# Shaping a minibinder for a MoaD/ThiS family protein

The target is a MoaD/ThiS family protein from Chloroflexota, one of a group of small, ubiquitin-like sulfur carriers. The binding site covers a face of its β-sheet, with neighboring loops and part of a helix.

Target sequence: MNIHLRLHGRLRDKLPAVQKGRVVLVLPEGATAAEVLAAVGLQDEYVLLAINEEHESELSQALQEGDSVEVFLPSAGG

Starting minibinder, 93 residues: SLRQKILRKEAKKIMRKLLKVLEEYQNKKIGDKEANKKLSELGDELEEVAHEMEGKDKEDVGQVVFFALMAARFKKGKKEYVKTAIELIEKLL

Co-folded model of the target and the binder:
């Protein structure tokens, strides 16, 4: 299952600069937003998620093939 | 530096465009779909400029990027994100 991850602000520093915070994750079918965060070392961070351009409050929600996941740092700016 | 001055000018140019879109949305001149598209495009452009900026300028412009993109992504709280983005831009212009 392919998930299109986009990291915003300082979270972009986790990826090479040329990627501009974007990566395609290959995850098992039925993977959750929590597993996406774990795959990039964000499982213990306070973040905000948008899935397919909508706010998602539950990390246990299963994702679908081709889903877009965007990750933001809350209110700290940048 | 000259590069940082150029980046500040470019950021302000994008922020003026953002401000217009945010105000048009707040005044109901454009709907959610058109606003989201324009805010996404301008927010992405501003994020690339902010990434090259340094110090307090990077922080300030980065906050504008955050609230503009939050407004474009989230229905819940969108009006408050729009209001906050306007206030931040007006302070920086």
């Amino acid at each position: 299952m392919n998930i299109h991850l986009r990291l915003h602000g300082r979270l972009r520093d986790k990826l090479p600069a040329v990627q501009k915070g974007r990566v395609v994750l290959v995850l098992p079918e039925g993977a959750t937003a929590a597993e996406v965060l774990a795959a990039v070392g964000l499982q213990d961070e306070y973040v905000l998620l948008a899935i397919n351009e909508e706010h998602e409050s539950e990390l246990s929600q299963a994702l679908q093939e081709g889903d877009s996941v965007e990750v933001f740092l809350p209110s700290a700016g940048g | 530096s000259l590069r940082q001055k150029i980046l500040r000018k470019e950021a302000k140019k994008i922020m003026r465009k953002l401000l217009k879109v945010l105000e048009e949305y707040q005044n109901k001149k454009i709907g959610d779909k058109e606003a989201n598209k324009k805010l996404s495009e301008l927010g992405d452009e501003l994020e690339e400029v902010a990434h090259e900026m340094e110090g307090k300028d990077k922080e300030d412009v980065g906050q504008v990027v955050f609230f503009a993109l939050m407004a474009a992504r989230f229905k819940k709280g969108k009006k408050e994100y729009v209001k906050t983005a306007i206030e931040l831009i007006e302070k920086l212009l």

On the target, L48, A50 and F72 form a nonpolar patch, bordered by R6, H8 and R12 and by E53, H55 and E70. The binder meets the arginines with acidic residues from helix 2 and covers the patch with helix 3 and the following loop.

All structures and binding outcomes here are predicted, not measured. Each candidate makes replacements in the working design, the best binder found so far.

## The end of helix 3 and the acidic face of helix 2

Candidate 1 makes the replacement R73K. Binder R73, in helix 3, forms a salt bridge with target E70, rests against target E53 and lies near the like charge of target R6. With R73K in place, the binder is predicted to roughly match the working design. Lysine keeps the bridge and touches target A50, so another long, positive side chain appears adequate. The working design retains R73.

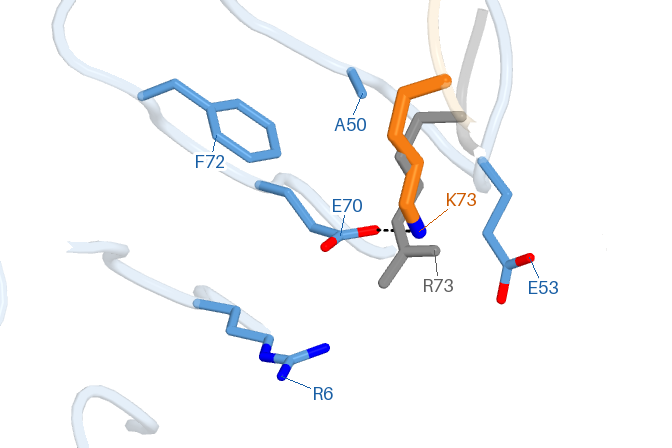
R73K near target R6, A50, E53 and E70, with the old side chain gray, the new one orange and target residues blue. These views use one predicted model apiece and draw its polar contacts as dashes; the text counts only contacts that most of the models share.

Candidate 2 combines E47D, E48H and F74Y. Binder E47 pairs with target R6 and R12 and hydrogen-bonds to target H8 and the G9 backbone. Binder E48 also pairs with target R12, while F74, in the loop, lies against target A50, E54 and H55. The binder with these replacements is predicted to underperform the working design by far, and has no reliable placement on the target. Shortening one acid and removing another may weaken the hold on the arginines.

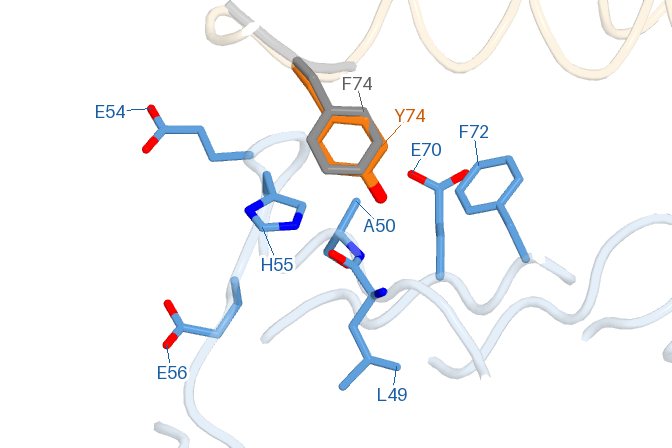
F74Y, overlaid on the earlier design's pose, near target A50, E54 and H55.

Candidate 3 makes R73S, replacing the partner of target E70. Carrying R73S, the binder is expected to bind far worse than the working design. No dependable complex emerges, probably because serine has neither the reach nor the charge for the salt bridge.

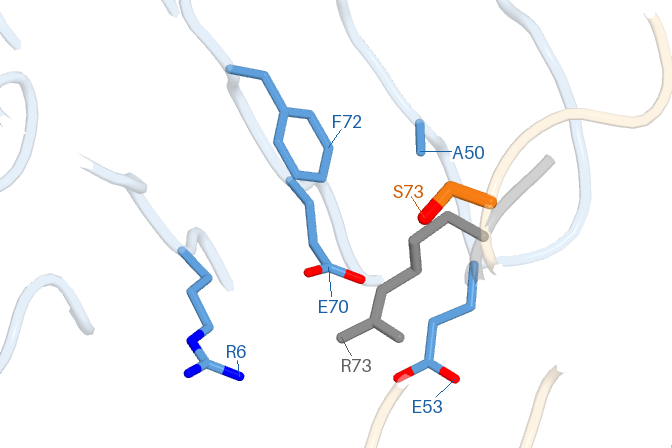
R73S beside target R6, E53 and E70.

Candidate 4 introduces D44Q, F66I and L69M. Binder D44 pairs with target R6. In helix 3, F66 covers target F72, P74 and S75, and L69 also meets target F72. With these replacements, this binder is predicted to grip the target far worse. Its position is uncertain, and the lost charge or the lost ring could be responsible.

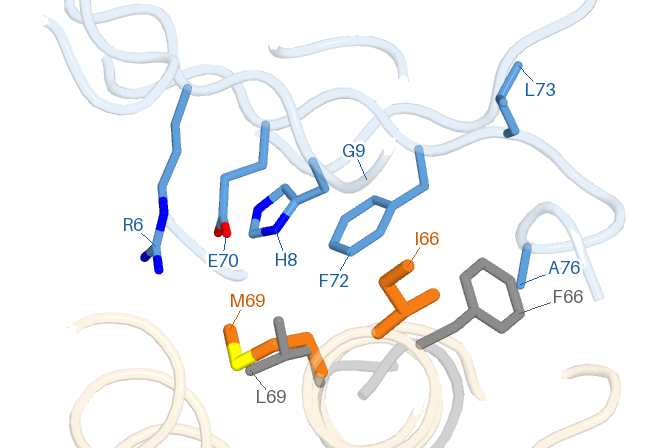
F66I and L69M near target H8, F72 and L73.

Candidate 5 makes R73N, putting an amide where arginine reaches target E53 and E70. With R73N in place, the binder falls far below the working design in prediction and finds no clear binding mode. Taken together, lysine, serine and asparagine suggest that this position needs length and positive charge.

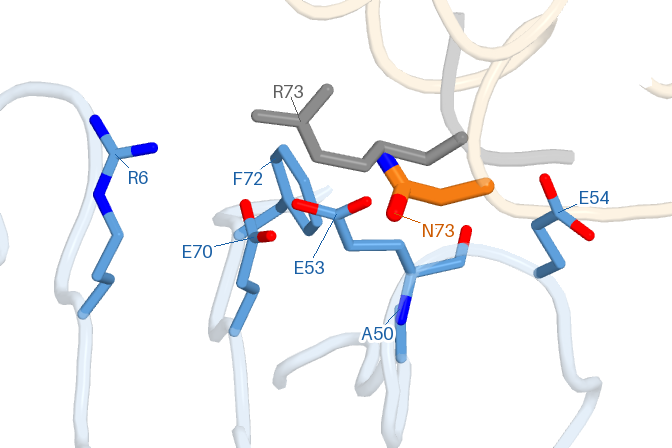
R73N beside target A50, E53 and E70.

Candidate 6 combines D44N, E48Q and F74S, replacing partners of target R6 and R12 and the ring beside target H55. The binder with these replacements is predicted to underperform the working design by a wide margin. Its contacts cannot be assigned, but neutral amides cannot form salt bridges, and serine offers little surface for packing. Either effect may contribute.

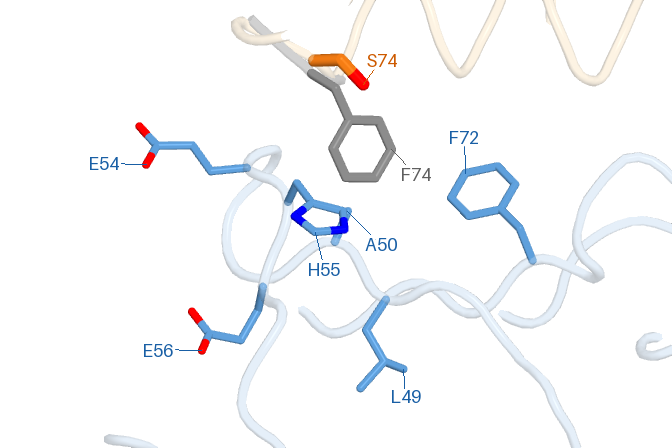
F74S, overlaid on the earlier design's pose, near target A50, E54 and H55.

## The nonpolar patch and its borders

Candidate 7 makes E48L, F66N and F74L. The original side chains meet target R12, F72 and H55, respectively. Carrying these replacements, the binder is expected to bind worse than the working design, and the model leaves its placement unresolved. Losing a salt bridge along with aromatic packing is a plausible cause.

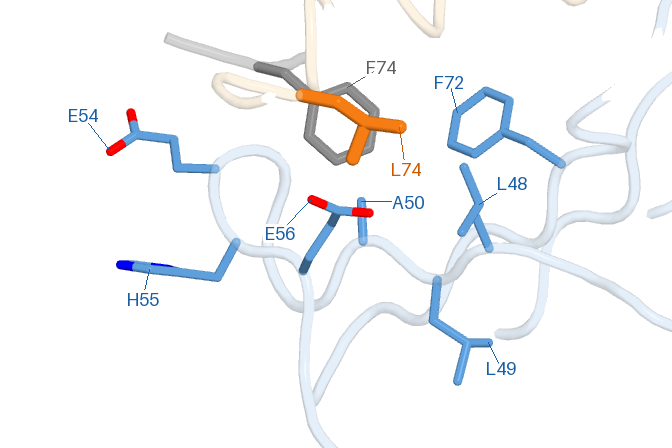
F74L near target L48, A50 and H55.

Candidate 8 brings together E47Y, G62T and F74Y. Binder E47 bridges target R6 and R12, G62 in helix 3 has no lasting contact, and F74 lies by target A50 and H55. With these replacements, this binder is predicted to grip the target far worse, without a convincing bound arrangement. Disrupting the E47 network may explain this, although F74Y accompanies that change here, as it does in candidate 2.

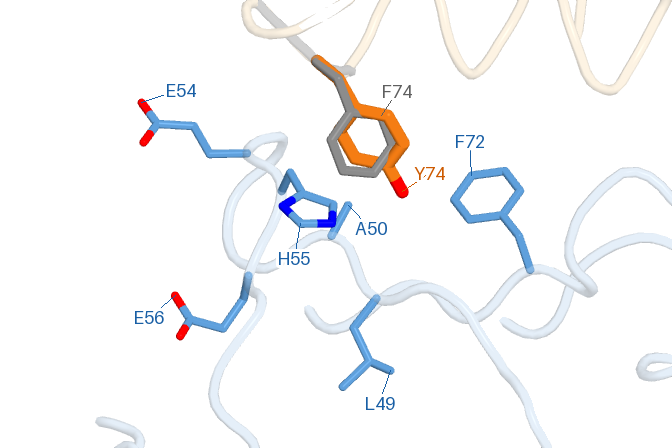
F74Y, overlaid on the earlier design's pose, beside target A50, H55 and F72.

Candidate 9 makes Q63R in helix 3, where glutamine only grazes the target's tail, S75 to G78. With Q63R in place, the binder is predicted to perform about as well as the working design. Arginine finds no steady partner, suggesting that this position contributes little, and binder F66 loses contact with target F72. The replacement is not kept.

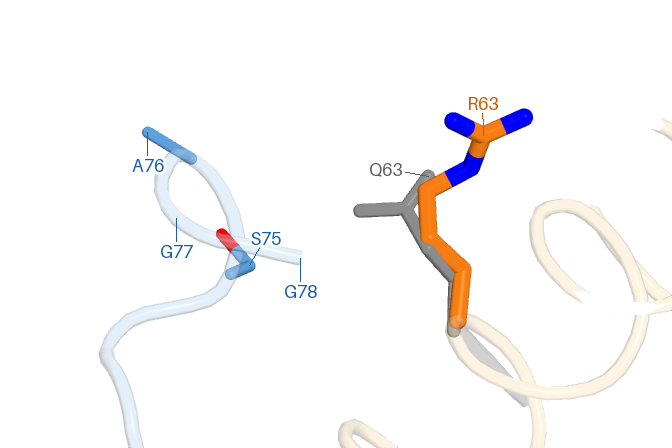
Q63R near target S75, A76, G77 and G78.

Candidate 10 combines D44E, M70E and F74D. Binder D44 pairs with target R6, M70 in helix 3 covers target L48 and F72, and F74 meets target A50, E54 and H55. The binder with these replacements greatly underperforms the working design in prediction and cannot be placed with confidence. Carboxylates are costly to bury, so those at 70 and 74 probably suit the nonpolar patch poorly.

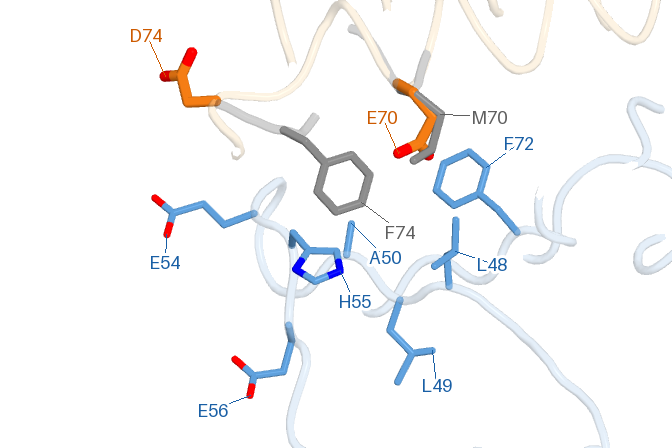
F74D and M70E, overlaid on the earlier design's pose, near target L48, H55 and F72.

Candidate 11 makes H51Y, F66M and L69A. Binder H51, in helix 2, brushes target D13, while F66 and L69 both rest on target F72. Carrying these replacements, the binder is expected to bind worse than the working design. The modelled complex is unreliable, perhaps because smaller side chains cover target F72 less well. The starting sequence remains the working design.

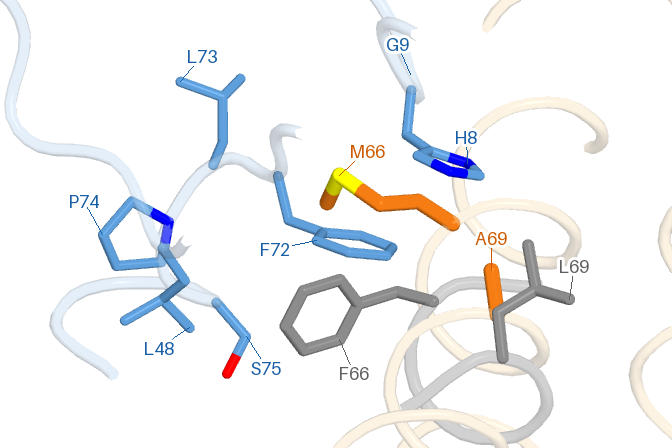
F66M and L69A near target H8, F72 and P74.

Candidate 12 makes F74M alone, replacing the ring against target A50, E54 and H55. With F74M, this binder is predicted to grip the target better. Methionine keeps the contact with target H55. Binder R73 gains packing against target A50 and a backbone-to-backbone hydrogen bond with target H55, while binder K75 reaches target E54. A flexible nonpolar chain may let the loop settle closer. F74M enters the working design.

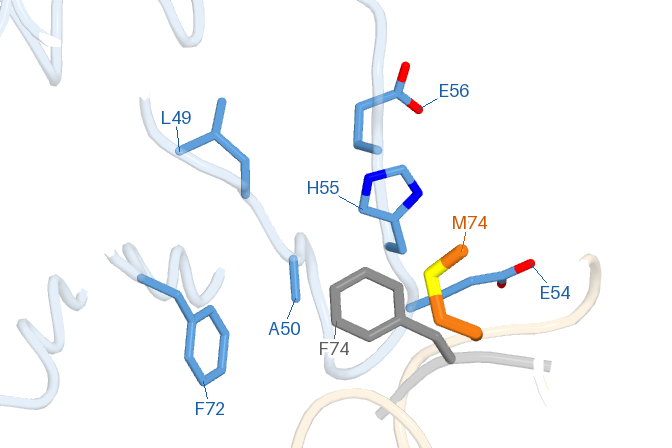
F74M beside target A50, E54 and H55.

## Around target H8, R12 and F72

Candidate 13 adds H51D, L69M and M70L. In the working design, H51 now rests on target R12, L69 on target F72, and M70 on target L48 and F72. With these replacements in place, the binder is predicted to outperform the working design by a large margin.

Binder D51 forms a salt bridge with target R12 and touches target K20. Binder M69 spans target H8 and F72, and L70 stays on target F72. Nearby, binder E47 trades its hydrogen bonds to target H8 and G9 for salt bridges with target R12 and R22, and binder F66 gains contact with target H8. Better charge pairing and refitted packing may both help, but no single replacement can take the credit. All three are carried forward.

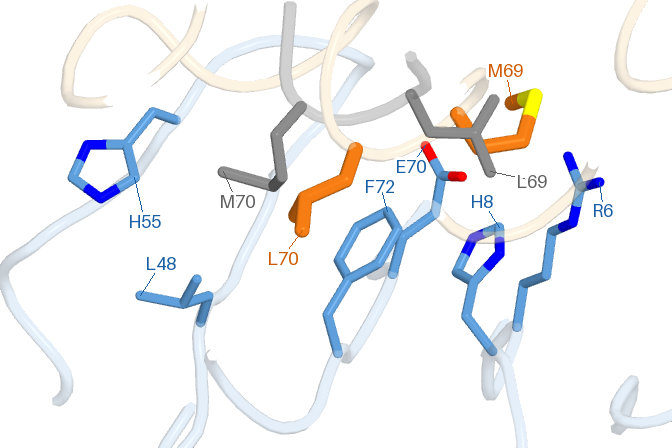
L69M and M70L near target H8, L48 and F72.

Candidate 14 introduces S40K, G62L and F67Y. Binder S40, in helix 2, scarcely reaches target E53. In helix 3, G62 has no steady partner and F67 lies against target G77. The binder with these replacements is predicted to underperform the working design by far. Added bulk may disturb the fit, but without a trustworthy complex the contacts offer no explanation.

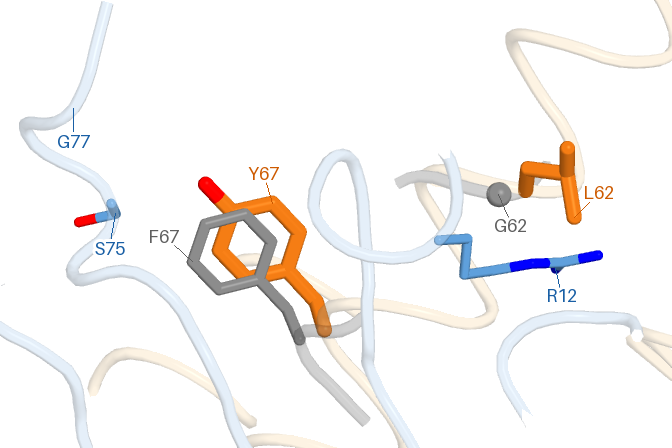
F67Y and G62L near target R12, S75 and G77.

Candidate 15 joins S40K and G62L, at those same lightly engaged positions, with F66Q. Binder F66 currently covers target H8, G9 and F72. Carrying these replacements, the binder is expected to bind much like the working design. Binder K40 bridges to target E53, and L62 leans on target R12. Binder Q66 packs against target H8 and F72 and hydrogen-bonds to the backbone of target L73. These gains may be offset, since binder R73 loses a salt bridge with target E53 and binder K58 approaches the like charge of target R12. The working design is unchanged.

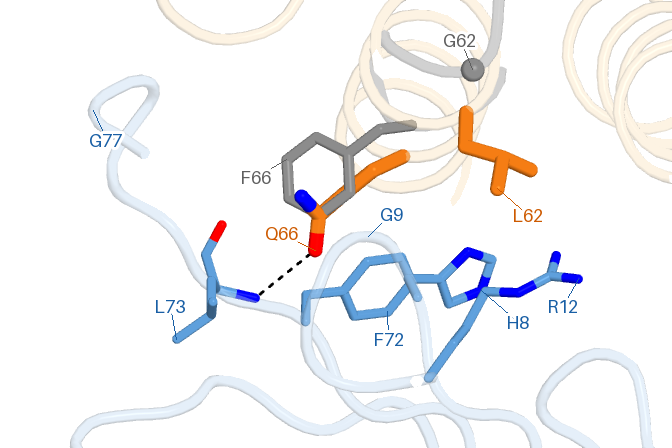
F66Q and G62L near target H8, R12, F72 and L73.

Candidate 16 combines F66Q, F67Y and A72V, all in helix 3. Binder F66 meets target H8, G9 and F72, F67 meets target G77, and A72 has no lasting contact. With these replacements, this binder is predicted to grip the target far worse. Binder Q66 and Y67 hydrogen-bond to the backbones of target L73 and S75, respectively, yet binder E47 loses target R22 and binder D51 loses target K20. Because F66Q is tolerated in candidate 15, suspicion falls on F67Y or A72V, which may shift the binder.

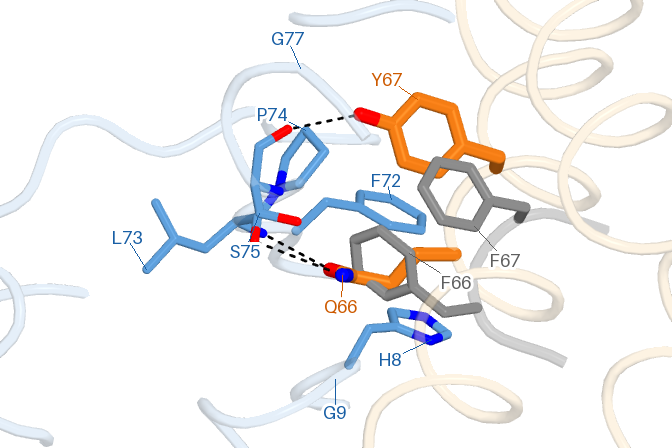
F66Q and F67Y near target F72, L73, P74 and S75.

Candidate 17 makes K20E, G62L and F66Q. The binder's own K20, in helix 1, has no steady target contact, nor does G62, while F66 covers target H8, G9 and F72. With these replacements in place, the binder is predicted to outperform the working design, and all three are kept.

Binder L62 and Q66 make the same contacts as in candidate 15, and E20 has no steady partner. This time the bridge from binder R73 to target E53 is not lost, perhaps because no K40 competes for it. A more negative binder may also suit the basic part of the site, but the contacts do not explain any role for K20E.

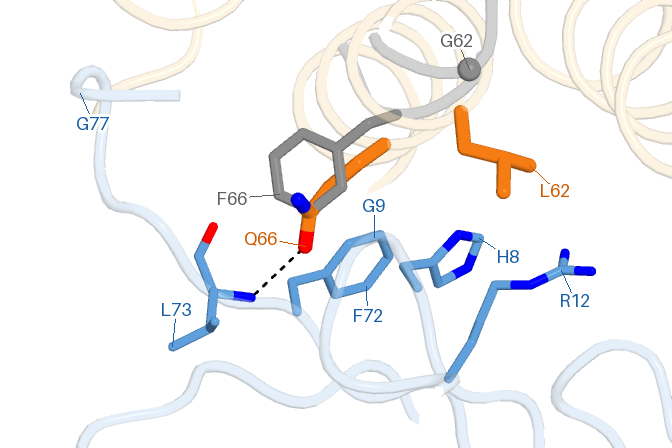
F66Q and G62L beside target H8, G9, R12, F72 and L73.

## The whole interface

The best design overall carries K20E, H51D, G62L, F66Q, L69M, M70L and F74M. It is predicted to bind far better than the start, with a confidently modelled interface.

Final sequence: SLRQKILRKEAKKIMRKLLEVLEEYQNKKIGDKEANKKLSELGDELEEVADEMEGKDKEDVLQVVQFAMLAARMKKGKKEYVKTAIELIEKLL

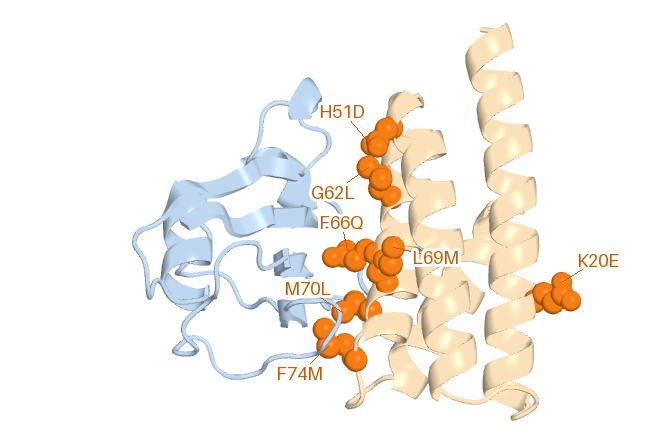
The final complex, with the target pale blue, the binder pale orange and side chains that differ from the start shown as orange spheres.

The predictions favor an acidic face on helix 2, with binder D44, E47, D51 and E52 facing target R6, R12, K20 and R22. They favor nonpolar side chains around target F72, supplied by binder M69, L70 and a flexible M74. Position 73 needs a long, positive side chain for target E70. Glutamine at 66 can combine packing with a backbone hydrogen bond, and leucine at 62 can lie against target R12, although their predicted benefit appears only alongside K20E.

The clearest feature to avoid is a short, neutral residue at 73. With less certainty, because the replacements come in groups, the predictions also disfavor removing acids from helix 2, placing acids at 70 and 74, trimming 69 to alanine and putting tyrosine at 67.